Target, chemotaxis protein CheW from Micrococcales: MSASTYVTFSLGEHLVGLPVERVQEVLGALPMTPVPRADRRVAGLLNLRGQVVTGLDLRARFALPPAQEDESAGTVVVRTPGGPVALVVDRIGDVIQVDGMQPPPATLTGPIRDLVRGAYVLADSLLLDVRLDAVLALDR

Starting binder, a 116-residue nanobody (VHH): EVQLQASGGGLVQAGGSLRLSCAASRSISSMFLMGWYRQAPGKQRELVASISGSGYAIYPDSVKGRFAISRDNAENTVYLQMNSLKPEDTAVYYCNTIDGKRRDFWGQGTQVTVSS

Computed backbone of the complex, before any changes:
């Protein structure tokens, strides 16, 4: 019954999150170098303190419509065994403690459902817990 | 362990300003996040402002443009400048940090009361 601390962020109408242990750092909008012929879900490459880091467009990964021009963008750098990966999101949210994960809501449909492990009920919304390893596996 | 000391609260008329301070017992330059939360009676604690180790600041819409978070690494202190205060900003304000090992630390609260 232990609480978990999550970094939250928005993707379209969804509030999504990761445990803080999986997050290396939180950054604002970053310019990325496009990669011709890369998977369409790759936002580009960035140089993070001398290391080349792949940027993943999470809207595209979740098969959501592209972000509107006037929305802020944030970057969540996650830890992986192969090195850091940058996740491009609409807006960085809060860092909150949650417990009592529920199954994904029945109304969650499409590719995003296969990328979500469950949800936490908040006062006015649901926080979707994403399967980070599944998100990063672009062959799916 | 990190000890956090919050100060600067008080009573102020609507439209006024206050500056909160949060002094840390250790270097803040390596913290993952530092921030301010508030809790009004009968409500849940909510984020007011956060600042990352790289200086990226996060604000909810309710305070954006009125509040500014900043840090002074030499003084190990995080500040919250609160301008154009409204009665709905009345709450106990808590300073928080998440360190490099993702451990969560909270300071004691400081009361902010905004009279109409």
């Amino acid at each position: 019954m232990s609480a978990s601390t999550y970094v939250t962020f928005s993707l379209g109408e969804h509030l999504v999150g990761l445990p803080v242990e999986r997050v290396q750092e939180v950054l604002g909008a970053l310019p990325m170098t496009p990669v011709p012929r890369a998977d369409r879900r790759v936002a580009g490459l960035l140089n993070l303190r001398g290391q080349v880091v792949t940027g993943l467009d999470l809207r595209a990964r979740f098969a959501l419509p592209p972000a509107q021009e006037d929305e802020s963008a944030g970057t969540v750098v996650v830890r992986t065994p192969g090195g850091p990966v940058a996740l491009v999101v609409d807006r960085i949210g809060d860092v909150i403690q949650v417990d009592g994960m529920q199954p994904p809501p029945a109304t969650l449909t499409g590719p995003i459902r296969d990328l979500v492990r469950g949800a936490y009920v908040l006062a006015d919304s649901l926080l979707l817990d994403v399967r980070l390893d599944a998100v990063l596996a672009l062959d799916r | 362990e990190v000890q956090l000391q919050a100060s600067g609260g008080g009573l102020v008329q609507a439209g006024g300003s206050l500056r909160l301070s949060c002094a840390a017992s250790r270097s803040i330059s390596s913290m993952f996040l530092m921030g301010w939360y508030r809790q009004a009676p009968g409500k849940q604690r909510e984020l007011v402002a956060s600042i990352s180790g790289s200086g990226y600041a996060i604000y909810p819409d309710s305070v954006k443009g009125r509040f500014a978070i900043s840090r002074d690494n030499a003084e190990n202190t995080v500040y919250l400048q609160m301008n154009s205060l409204k009665p709905e900003d009345t709450a106990v304000y808590y300073c928080n940090t998440i360190d490099g090992k993702r451990r969560d630390f909270w300071g004691q609260g400081t009361q902010v009361t905004v009279s109409s």

The site lay mainly on target strands spanning Gln24 to Gly28 and Arg91 to Val95, together with nearby Val7, Val23 and helical Val20 and Glu21. Numbering is sequential along each chain rather than by an antibody scheme, and all mutations are in the binder. Every structure and outcome below is a computed prediction, unverified by measurement. The starting design served as the first reference.

## Round 1: S52D/I98P

Ser52 (CDR2) and Ile98 (CDR3) had no assignable contacts, because the starting design could not be placed reliably. The variant showed a loss in predicted binding relative to the reference. Its placement was also uncertain, so neither mutation could be singled out.

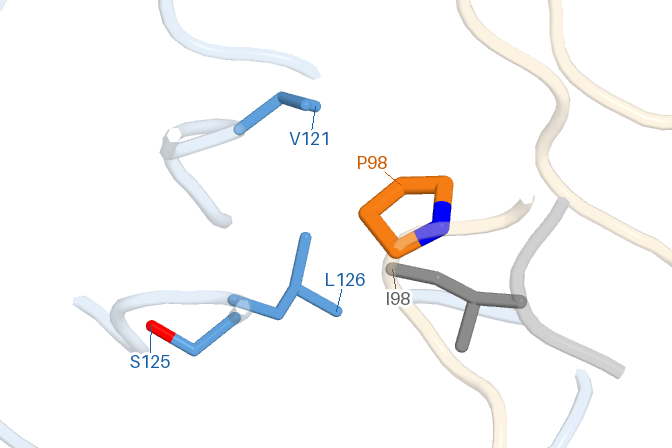
I98P near target Val121, Ser125 and Leu126, with the earlier binder overlaid on the new pose (old side chain gray, new orange, target blue). Throughout, dashed lines are the polar contacts of just the one model drawn; only those that persist from model to model count as bonds in the text.

## Round 2: A57L/G100S

Ala57 (CDR2) and Gly100 (CDR3) likewise had no known partners. Modeled together, the mutations appeared to enhance binding, and the variant became the reference. Neither new residue made a persistent target contact, leaving the gain unexplained and the credit shared.

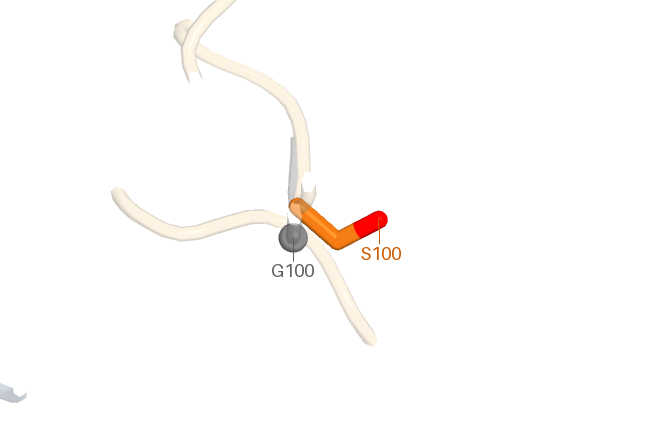
G100S, with no target residue close enough to draw.

## Round 3: S52F

Ser52, which grazed target Val26, was changed to phenylalanine, and predicted binding dropped. The variant had no reliable pose, suggesting that this reference did not readily accommodate the ring.

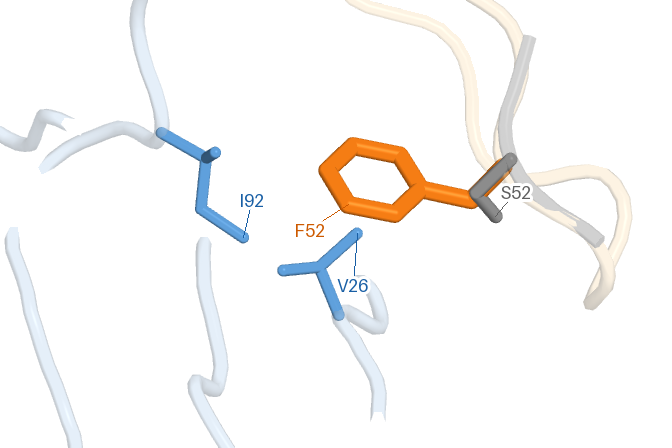
S52F overlaid on the reference pose, beside target Val26 and Ile92.

## Round 4: S52K

The same serine, at the edge of target Val26, was replaced by lysine. The result was a large loss in predicted binding. Placement was again uncertain; a charge beside the nonpolar valine was plausibly unfavorable.

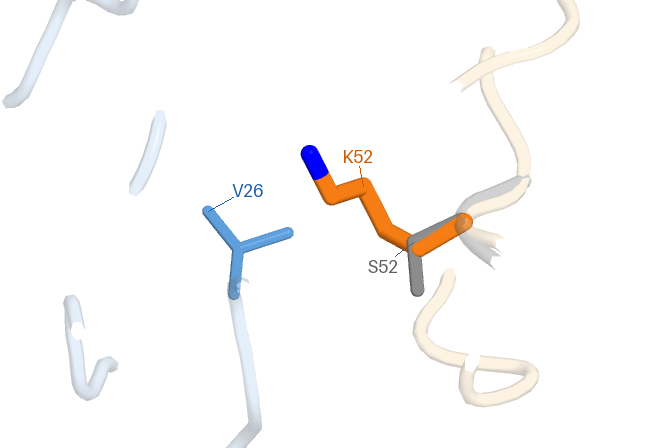
S52K overlaid on the reference pose, beside target Val26.

## Round 5: Y56I

Tyr56 (CDR2) lay against target Val26, Leu27, Gly28 and Ile92. Isoleucine here appeared to impair modeled binding severely, and no dependable pose emerged. This reference may have relied on the broad ring to stay in place.

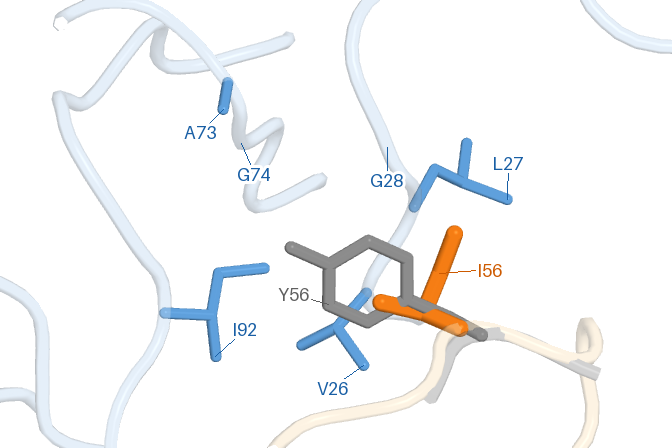
Y56I overlaid on the reference pose, near target Val26, Leu27, Gly28 and Ile92.

## Round 6: D104S

Asp104 (CDR3) hydrogen-bonded to target Gln97. With serine in its place, predicted binding rose sharply, and the mutation was kept. Ser104 had no lasting target contact, but binder Phe32 gained packing on target Val20, while binder Ile58 left target Ile92. Removing the charge may have let the binder settle differently, though the contacts did not establish this.

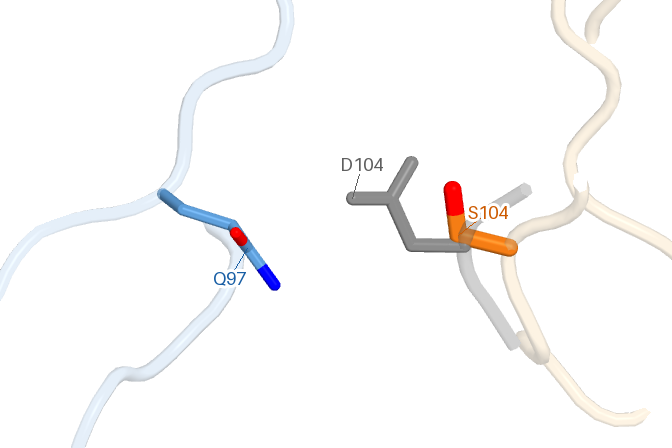
D104S beside target Gln97.

## Round 7: S52F

Ser52 now hydrogen-bonded to the backbone of target Val26. Replacing it with phenylalanine gave a large gain in predicted binding and a new reference. Phe52 packed against target Val26, Ile92 and Val95, probably burying a nonpolar patch shared by both strands. Binder Tyr37 gained a hydrogen bond to the target Val95 backbone and Ile58 returned to target Ile92, although Phe32 left target Val20. The same mutation had been unfavorable in round 3, so its benefit apparently depended on D104S.

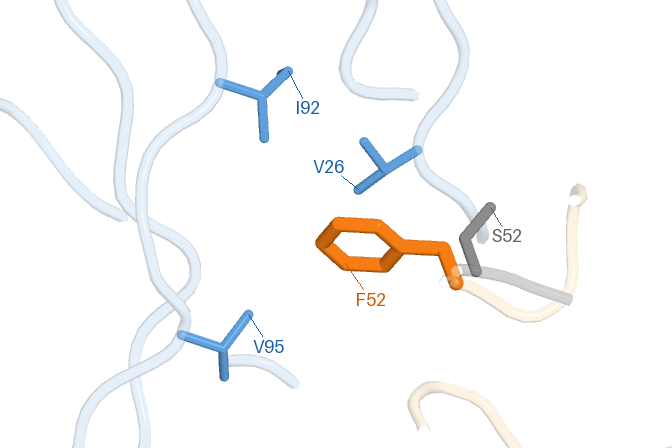
S52F with target Val26, Ile92 and Val95.

## Round 8: Y56V

Tyr56 rested on target Leu27, Gly28 and Ile92. Valine appeared to leave modeled binding about unchanged and was not adopted. Val56 contacted target Val26 and Leu27, and binder Phe32 regained target Val20. Compared with round 5, the interface may have depended less on the tyrosine ring, although the substituted residue also differed.

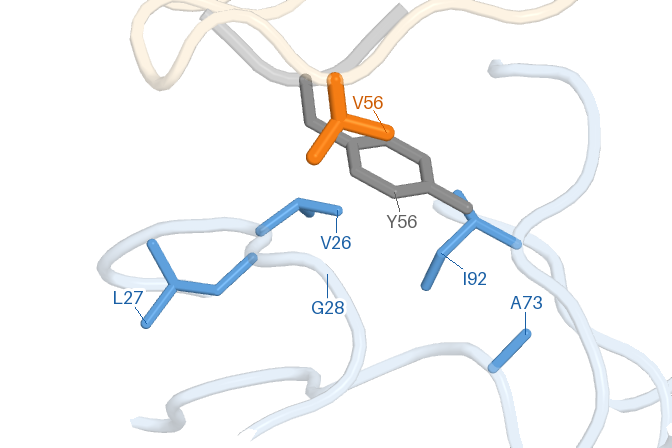
Y56V with target Val26, Leu27, Gly28 and Ile92.

## Round 9: I58V

Ile58 (CDR2), which packed against target Ile92, was shortened to valine. Predicted binding rose, and this variant became the reference. Val58 touched both Ile92 and Gly93 of the target, and binder Phe32 again reached target Val20. The smaller side chain may have allowed a closer approach to the strand.

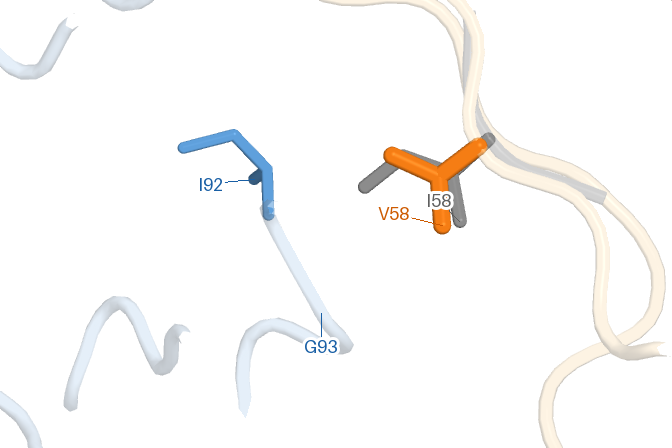
I58V with target Ile92 and Gly93.

## Round 10: F32H

Phe32 (CDR1) covered target Val7, Val20 and Val23. The histidine variant showed a loss in predicted binding. His32 only brushed those valines and Gln24, and a new hydrogen bond from binder Tyr56 to the target Ile92 backbone did not compensate. A smaller, more polar ring probably suited this hydrophobic cluster less well.

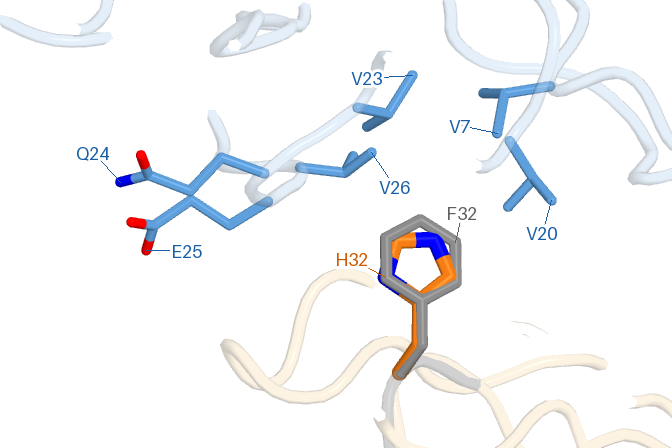
F32H with target Val7, Val20, Val23 and Gln24.

## Round 11: F32K

Lysine was then modeled in place of Phe32, over the same target valines, and appeared to impair binding severely. The binder could no longer be placed reliably. As with histidine, the likely cause was lost nonpolar packing, here compounded by a charge.

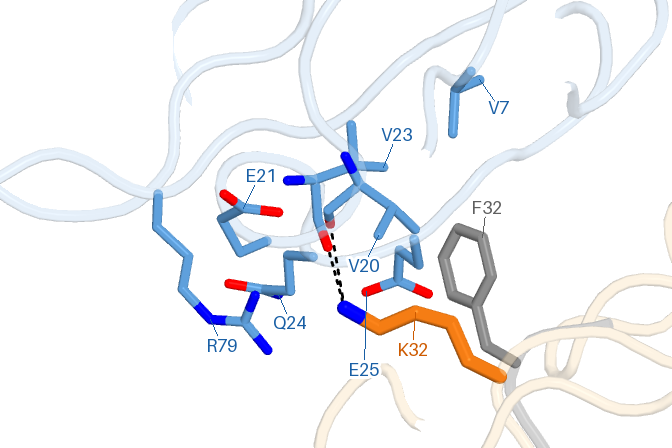
F32K near target Val7, Val20, Glu21 and Val23.

## Round 12: F52T

Phe52, seated on target Val26, Ile92 and Val95, was changed to threonine, and predicted binding dropped. Thr52 packed on Val26 and hydrogen-bonded to its backbone, but seemed too short to reach the other strand. Binder Ser54 traded its own bond to that backbone for one to target Glu25 and packed on target Leu27, while binder Tyr56 reached target Gly74.

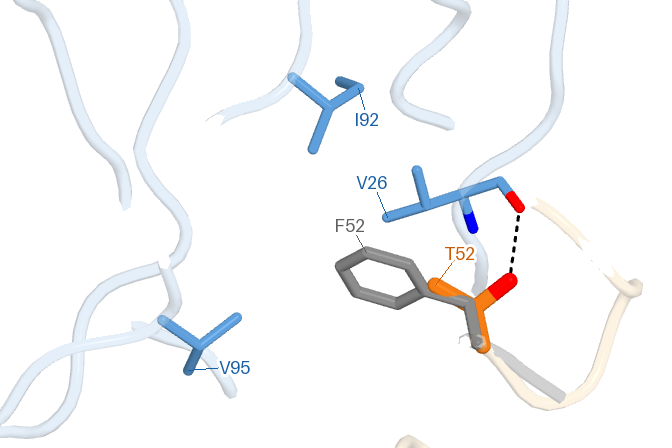
F52T with target Val26, Ile92 and Val95.

## Round 13: F52K

Lysine replaced Phe52 on the same nonpolar patch, and the result was a large loss in predicted binding. The pose shifted, and Lys52 found no stable partner. Binder Tyr56 lost target Val26, and Val58 lost target Ile92 and Gly93. As in round 4, the cost of burying a charge was a likely cause.

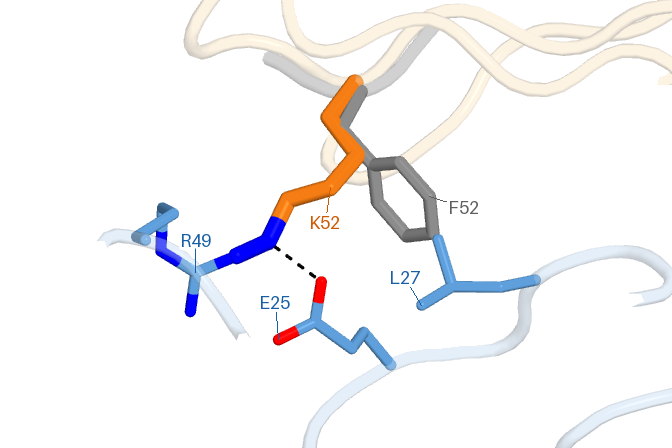
F52K near target Glu25, Leu27 and Arg49, with the earlier binder overlaid on the new pose.

## Round 14: V58L

Val58 sat against target Ile92 and Gly93. Leucine appeared to have little effect on modeled binding, and valine was retained. Leu58 kept only the Gly93 contact, while binder Ser54 gained packing on target Leu27, possibly an offset. Since leucine is as large as isoleucine, size alone did not explain round 9.

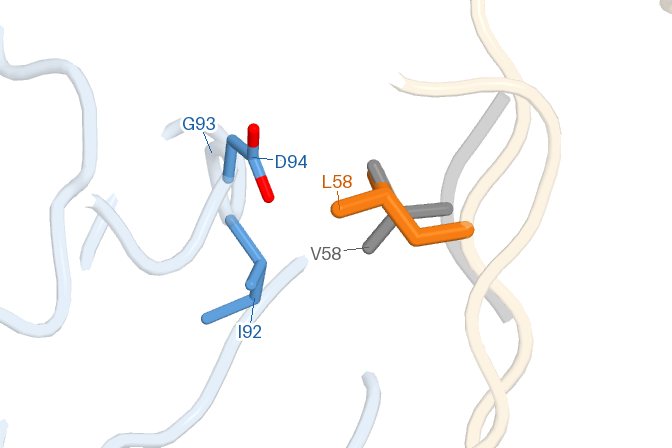
V58L with target Ile92, Gly93 and Asp94.

## Round 15: F52N

Asparagine was tried in place of Phe52, which bridged target Val26, Ile92 and Val95; predicted binding fell steeply. Asn52 hydrogen-bonded to the Val26 backbone but provided no packing. Binder Ser54 and Tyr56 lost their contacts with that valine, and Tyr37 its packing on target Asp94. Threonine's milder loss may have reflected the nonpolar contact it preserved.

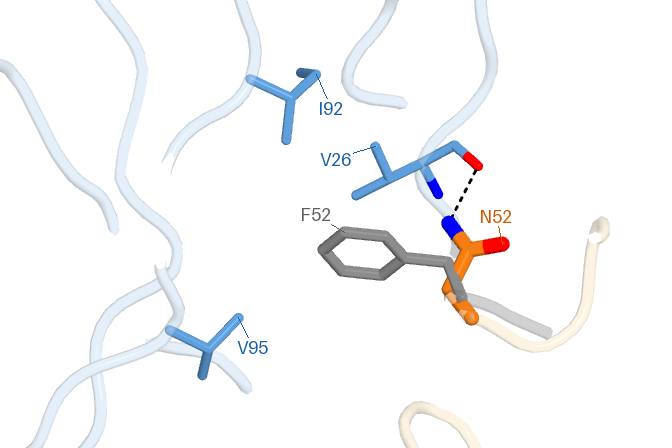
F52N with target Val26, Ile92 and Val95.

## Round 16: S54A

Ser54 (CDR2) hydrogen-bonded to the backbone of target Val26. The alanine variant showed parity with the reference in predicted binding and was not adopted. Ala54 lightly touched target Val26 and Leu27. Binder Tyr56 gained a hydrogen bond to the target Ile92 backbone, while Tyr37 and Val58 lost packing on target Asp94 and Ile92, respectively. The serine's bond therefore seemed dispensable.

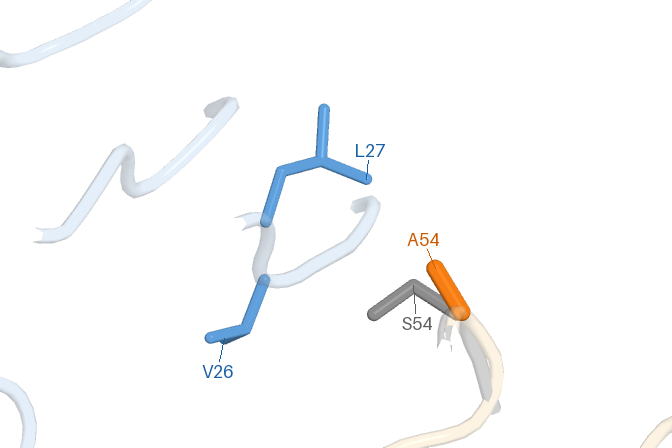
S54A with target Val26 and Leu27.

## Final design

The best design was that of round 9, carrying S52F/A57L/I58V/G100S/D104S. Its interface was modeled with confidence, and its predicted binding far exceeded that of the start.

Final sequence: EVQLQASGGGLVQAGGSLRLSCAASRSISSMFLMGWYRQAPGKQRELVASIFGSGYLVYPDSVKGRFAISRDNAENTVYLQMNSLKPEDTAVYYCNTIDSKRRSFWGQGTQVTVSS

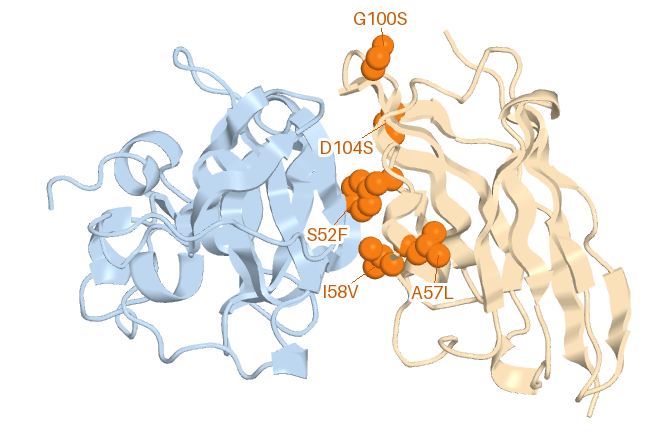
The final complex, with the target pale blue, the binder pale orange and side chains differing from the start as orange spheres.

## What the predictions favored

The predictions favored large nonpolar rings on two hydrophobic patches: binder Phe52 on target Val26, Ile92 and Val95, and binder Phe32 on target Val7, Val20 and Val23. They disfavored polar replacements at either position, lysine especially, and a backbone hydrogen bond did not substitute for the packing of Phe52. That ring helped only once binder position 104 held serine rather than aspartate.

Nearby binder positions were more permissive in the later references. Position 56 accepted tyrosine or valine against target Val26 and Leu27, position 58 favored valine over isoleucine and tolerated leucine beside target Gly93, and position 54 accepted serine or alanine.

Other modeled contacts were not tested individually. Binder Leu33 and Ile98 packed on target Val95, Leu47 lay against target Asp94, and Tyr37 hydrogen-bonded to target Asp94 and the Val95 backbone. Binder Arg102 bonded to the backbone of target Val20, Val23 and Gln24, and Asp61 formed a salt bridge with target Arg91. Binder Lys64 and Arg102 sat near the like charges of target Arg91 and Arg79, respectively, at unknown cost. Overall, the predictions favored keeping both hydrophobic patches covered and charged side chains out of them.